A methionine lies beside a second methionine, one helical turn from a lysine and an arginine, in 5-carboxymethyl-2-hydroxymuconate isomerase from Shewanella. This protein is the target, and the binder is a helical miniprotein of 93 residues.

Target sequence: MPHFIVDCSEEILVSHSVETILKYLHQVANNTKLFDESDIKVRINPFKTFLVGNKKQPFIHVFAHIMEGRTDEEKTNLSTLMVKRLSMMFPVVEYISMNIVDFNKTGYVNLVLLHAEAEQKKVITTPVGEKPETVKEGTAAVEATQVEPASTSQGSTKGTA

Starting binder: NDALLEELERFMTRAGAELMKRMSALDGGKPTQAQLAELFAFLRRVRERFDALAERLLAEAPPGDRPKLREAVAKMRRAPERARRNSREEFGR

Every structure and every effect on binding described here is computed, not measured. Swaps are always made in the binder, and the residues they touch belong to the target. Each variant is built from, and compared with, the best design so far, called the reference. The first reference is the starting binder, which cannot be placed on the target with confidence.

Are alanine 17 to leucine in helix 1, with arginine 78 to proline and asparagine 86 to arginine in helix 3, tolerated without loss of predicted affinity? None of the old residues has a known contact. No, predicted affinity falls. The placement stays uncertain, so contacts cannot explain why, though proline may disturb the helix.

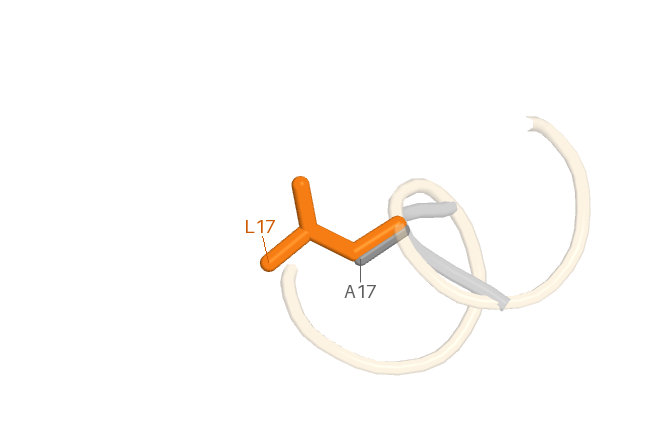
Alanine 17 to leucine, with no target residue near enough to draw; close-ups show old side chains in gray, new ones in orange and target residues in blue. These views use one predicted model apiece and draw its polar contacts as dashes; only those that persist from model to model count as bonds in the text.

Do serine 24 to asparagine in helix 1, with lysine 75 to arginine and glutamate 90 to methionine in helix 3, improve modelled recognition of the target? Again, no contacts are established. No, modelled recognition worsens. No reliable pose emerges to show which swap is responsible.

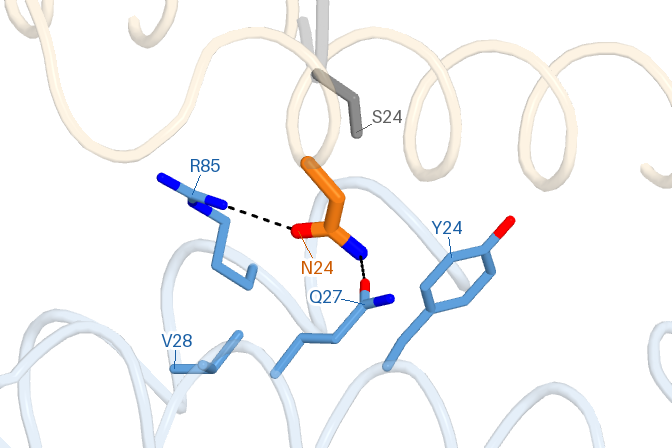
Serine 24 to asparagine, with the target's Tyr24, Gln27, Val28 and Arg85.

True or false: glycine 16 to serine in helix 1 and glutamate 89 to valine in helix 3, both without known partners, weaken predicted binding. True, the variant is predicted to be weaker. Its position is too uncertain to offer a reason.

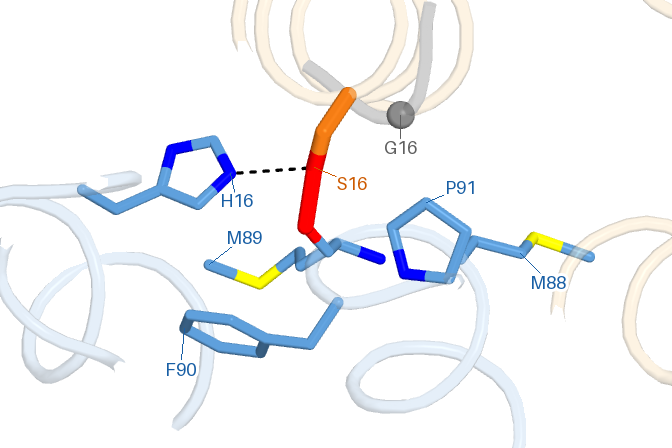
Glycine 16 to serine, with the target's His16, Met88, Met89 and Pro91.

Is predicted binding preserved, improved or reduced following threonine 13 to asparagine, at a helix 1 position with no established contact? It improves, and this variant becomes the reference. The binder now settles into a definite pose, with its Asn13 just brushing the target's Ser15 and Val92. The swap stands alone and so earns the credit, although such light contact hardly explains the gain.

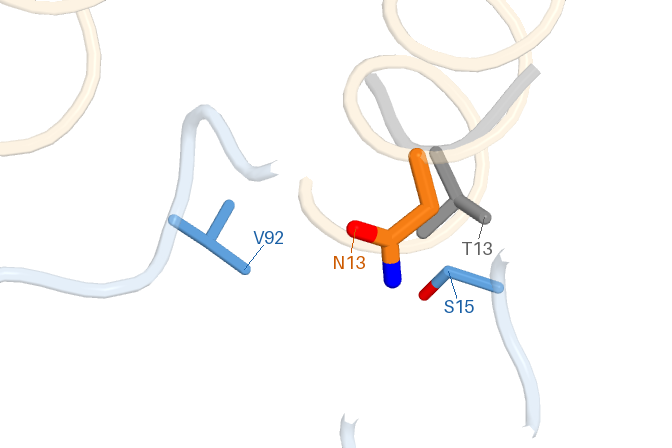
Threonine 13 to asparagine, with the target's Ser15 and Val92.

Do glutamate 89 to alanine and glutamate 90 to methionine leave predicted binding unchanged? These helix 3 acids form salt bridges with the target's Lys84 and Arg85, respectively. No, predicted binding drops sharply, and the pose is lost. Neither replacement is charged, so the likely cause is the loss of acidic partners for this basic patch.

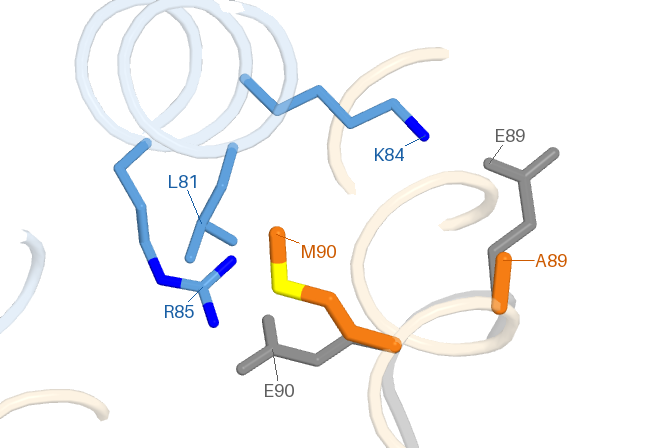
Glutamate 89 to alanine and glutamate 90 to methionine, with the target's Leu81, Lys84 and Arg85.

Would a variant with methionine 12 to leucine, asparagine 86 to glutamine and glutamate 90 to aspartate be expected to outcompete the reference? The old residues rest on Pro91, lie against Lys84 and pair with Arg85, in that order. No, it would plausibly lose by a wide margin, and it has no dependable pose. Each swap keeps its general chemistry, so altered shape or reach may matter, but none can be blamed individually.

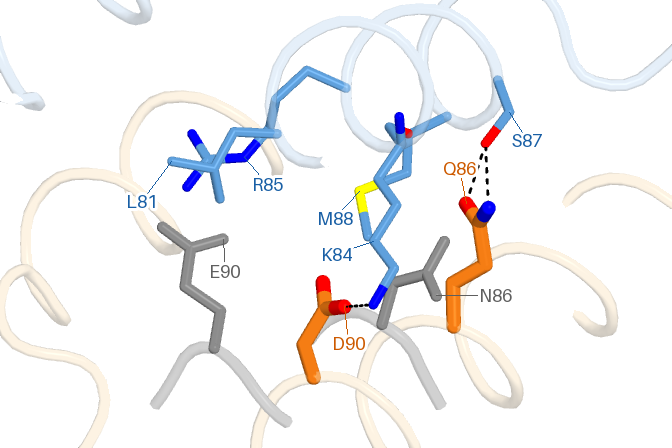
Asparagine 86 to glutamine and glutamate 90 to aspartate, with the target's Lys84, Arg85 and Met88.

Are leucine 19 to proline and asparagine 86 to aspartate tolerated without loss of predicted affinity? The leucine, in helix 1, leans on Met88, and the asparagine on Lys84. No, much predicted affinity is lost, along with the pose. Proline probably disrupts the helix while removing a hydrophobic contact, and any attraction between the aspartate and the target's lysine fails to compensate.

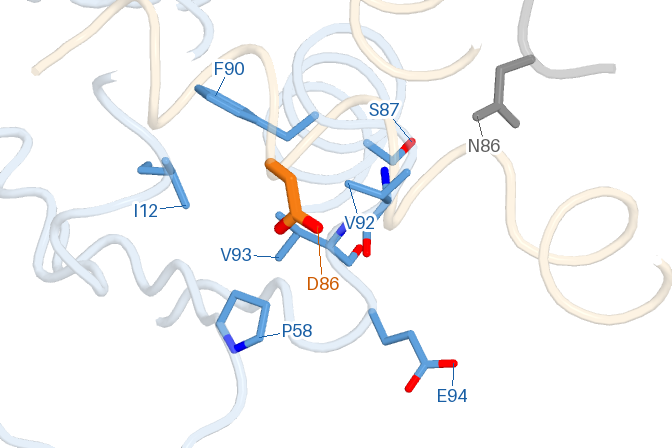
Asparagine 86 to aspartate, with target residues including Ser87, Phe90, Val92 and Glu94.

Do methionine 20 to valine and methionine 23 to lysine improve modelled recognition? Both lie in helix 1, the first against Thr20, Tyr24 and Met89, the second against Tyr24, Arg85 and Met88. No, modelled recognition is far worse, and the binder has no clear placement. Valine may be too short at position 20, and lysine would bring a positive charge near the target's Arg85.

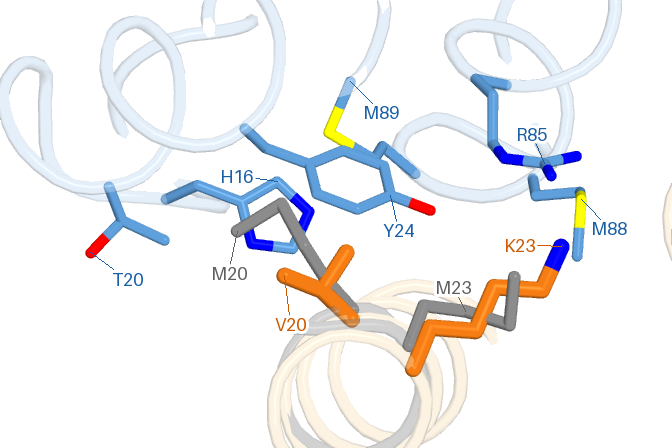
Methionine 20 to valine and methionine 23 to lysine, with the target's Tyr24, Arg85, Met88 and Met89.

True or false: methionine 23 to leucine, arginine 82 to histidine and asparagine 86 to alanine make a weaker predicted binder. The methionine touches Tyr24, Arg85 and Met88; in helix 3, the arginine hydrogen-bonds to the backbone of Pro91 and the asparagine meets Lys84. True, it is predicted to be much weaker, with no settled pose. The shorter helix 3 side chains may fall short of their partners, though the leucine could also contribute.

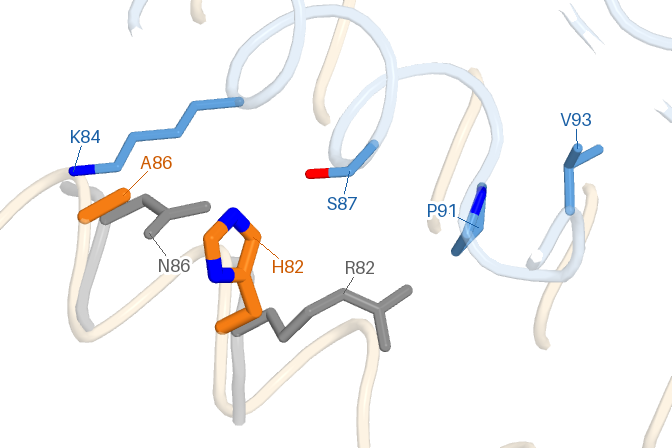
Arginine 82 to histidine and asparagine 86 to alanine, with the target's Lys84, Ser87, Pro91 and Val93.

Is predicted binding preserved, improved or reduced following alanine 17 to tryptophan and leucine 19 to glutamate? The alanine grazes His16, while the leucine rests on Met88. It is greatly reduced, and the pose dissolves. A charge is likely a poor partner for the target's methionine, and the bulky tryptophan may crowd the His16 loop.

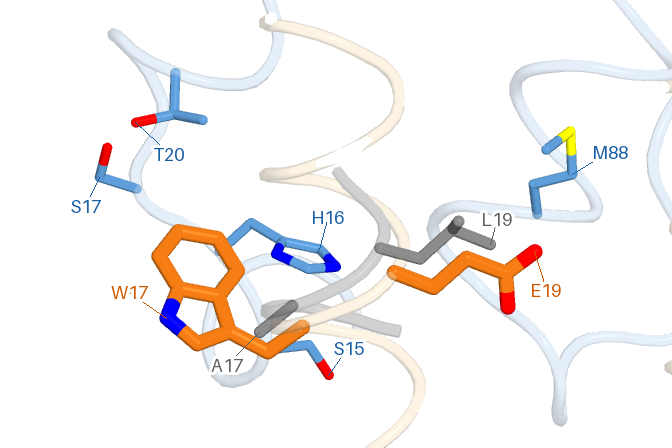
Alanine 17 to tryptophan and leucine 19 to glutamate, with the target's Ser15, His16 and Met88.

Do methionine 23 to valine and asparagine 86 to isoleucine leave predicted binding unchanged? The methionine contacts Tyr24, Arg85 and Met88, and the asparagine only Lys84. No, predicted binding rises greatly, and both swaps enter the reference. The valine keeps Arg85 and Met88, while the isoleucine reaches Met88 as well as Lys84. Elsewhere, the binder's Met12 gains Val92, its Ser24 meets Tyr24, and its Glu90 takes over the Lys84 salt bridge from Glu89. Enclosing the target's Met88 with nonpolar side chains from two helices probably helps, but the swaps cannot be credited separately.

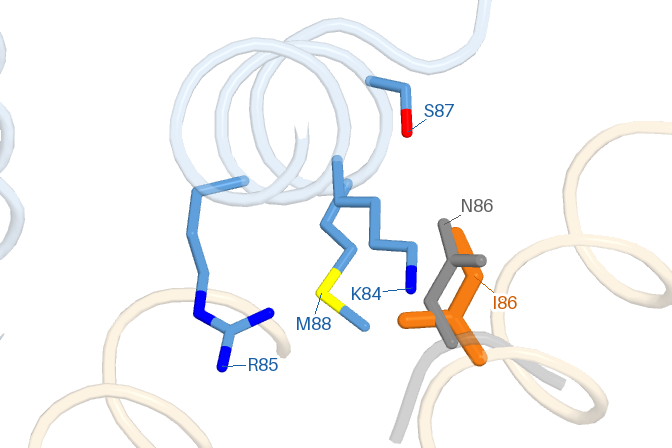
Asparagine 86 to isoleucine, with the target's Lys84, Arg85, Ser87 and Met88.

Would the glutamate 90 to proline variant be expected to outcompete the reference? This glutamate now bridges both Lys84 and Arg85. No, it would plausibly lose heavily, and its pose is unreliable. Proline removes the charge and may also distort the end of helix 3.

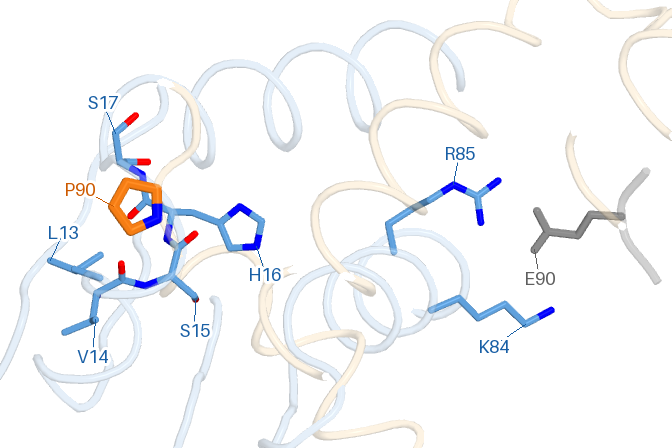
Glutamate 90 to proline, with target residues including Lys84 and Arg85.

Are glycine 28 to alanine and glutamate 90 to glycine tolerated without loss of predicted affinity? The helix 1 glycine lightly touches Asn31, and the glutamate pairs with Lys84 and Arg85. No, predicted affinity falls steeply, leaving no defined pose. Loss of the salt bridges is the likelier cause, although the alanine is not tested alone.

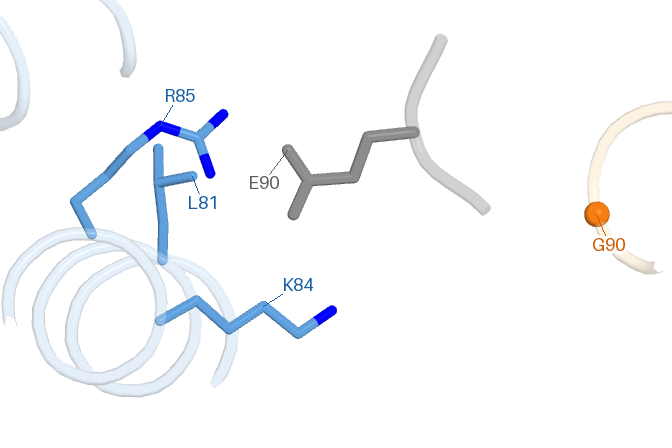
Glutamate 90 to glycine, with the target's Leu81, Lys84 and Arg85.

Does glutamate 90 to valine, which replaces that same partner of Lys84 and Arg85, improve modelled recognition? No, modelled recognition is much poorer, and the placement becomes uncertain. Valine distorts a backbone far less than proline, so this lone swap points to the missing negative charge as the shared problem.

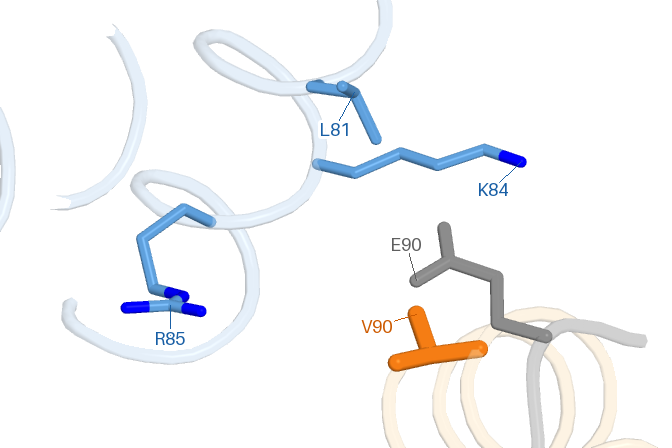
Glutamate 90 to valine, with the target's Leu81, Lys84 and Arg85.

True or false: asparagine 13 to serine and methionine 20 to glutamine weaken predicted binding. The asparagine lies against Ser15, and the methionine against Tyr24, Arg85 and Met89. True, predicted binding is far weaker, and no firm pose remains. Glutamine has roughly methionine's length, but its polar tip probably suits this largely hydrophobic patch poorly. Giving up the helpful asparagine may add to the cost.

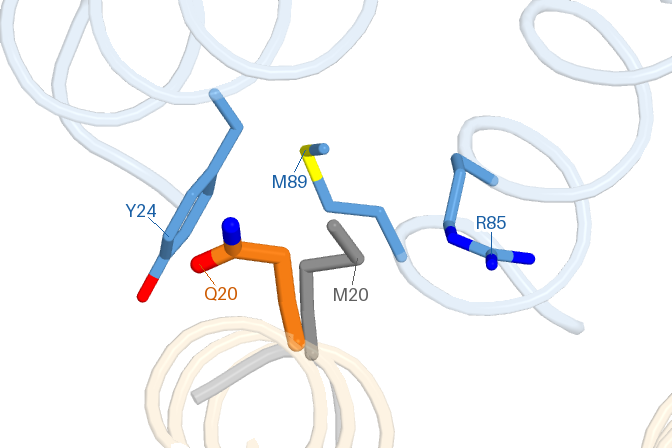
Methionine 20 to glutamine, with the target's Tyr24, Arg85 and Met89.

Is predicted binding preserved, improved or reduced following alanine 17 to glutamine and proline 80 to isoleucine? The alanine only skims His16 and Met89, and the proline, in helix 3, has no lasting target contact. It improves, and both swaps are carried forward. The glutamine hydrogen-bonds to the backbone of Ser15 and nestles against Ser15 and His16. The isoleucine stays off the target, but the binder's Met76 gains contact with Val92. The new hydrogen bond, a more regular helix 3, or both could account for the gain.

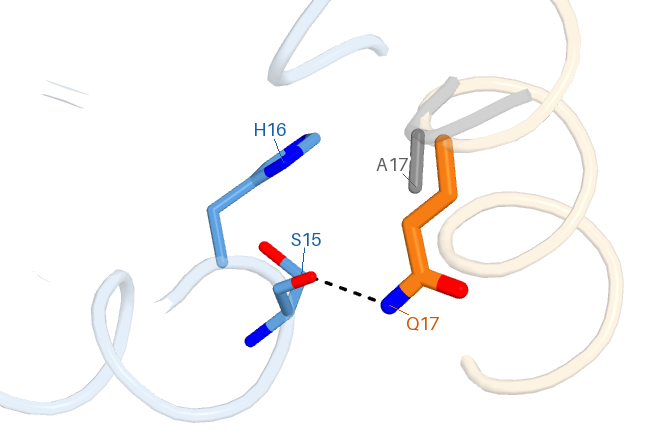
Alanine 17 to glutamine, with the target's Ser15 and His16.

Do alanine 25 to lysine, alanine 37 to aspartate and glutamate 90 to aspartate leave predicted binding unchanged? The alanines, in helices 1 and 2, make no steady target contact, while the glutamate bridges Lys84 and Arg85. No, predicted binding goes up, and all three swaps are kept. Aspartate 90 holds both salt bridges, the other new residues remain away from the target, and the binder's Ser24 loses a hydrogen bond to Gln27. These contacts do not explain the gain. They do show that the shorter acid can serve here, so its earlier poor showing may reflect the accompanying swaps or the different reference.

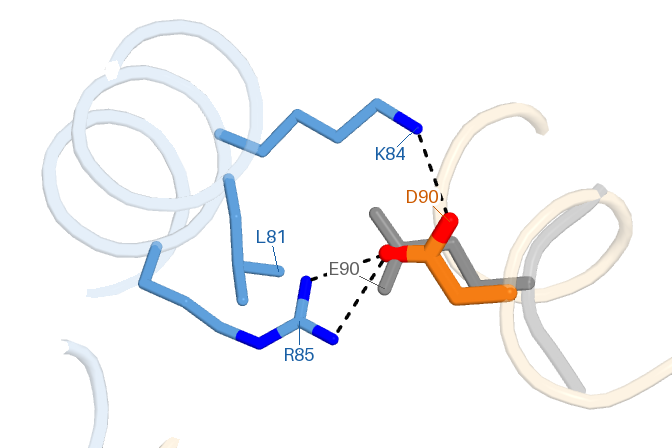
Glutamate 90 to aspartate, with the target's Leu81, Lys84 and Arg85.

This last variant is the best overall, with a confidently modelled interface and far better predicted binding than the start.

Final binder: NDALLEELERFMNRAGQELMKRVSKLDGGKPTQAQLDELFAFLRRVRERFDALAERLLAEAPPGDRPKLREAVAKMRRAIERARRISREDFGR

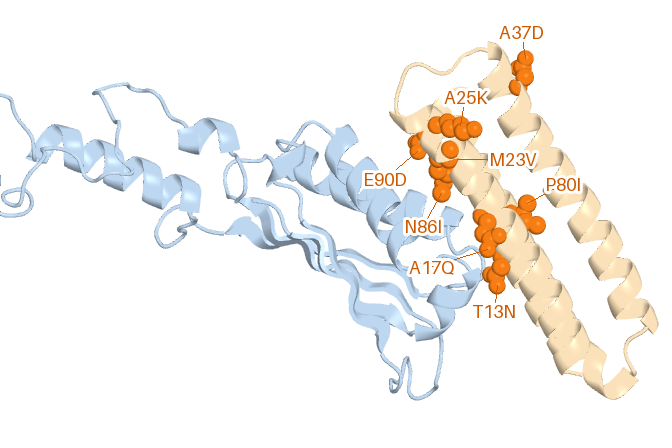
The final complex, with the target in pale blue, the binder in pale orange and side chains that differ from the start as orange spheres.

The predictions favor a nonpolar surface around the target's Met88, supplied by the binder's Leu19, Met20, Val23 and Ile86, with Met20 also reaching Tyr24 and Met89. Beside it, they favor acids facing the target's Lys84 and Arg85. The clearest case is binder position 90, where glutamate or aspartate pairs with both; in the final model, the binder's Glu89 again bridges Lys84 and its Asp27 bridges Arg85.

At the edges, they favor the binder's polar Asn13 and Gln17 against the target's Ser15 and His16 region. The final model also has the binder's Met12 and Ala79 on the target's Pro91, and its Lys75 paired with Glu94, though no swap isolates these contacts.

The predictions disfavor an uncharged residue at binder position 90 most directly. On the weaker evidence of combined swaps, they also disfavor proline within the contacting helices, polar or charged side chains at positions 19, 20 and 23, a short side chain at 20, and a bulky ring at 17.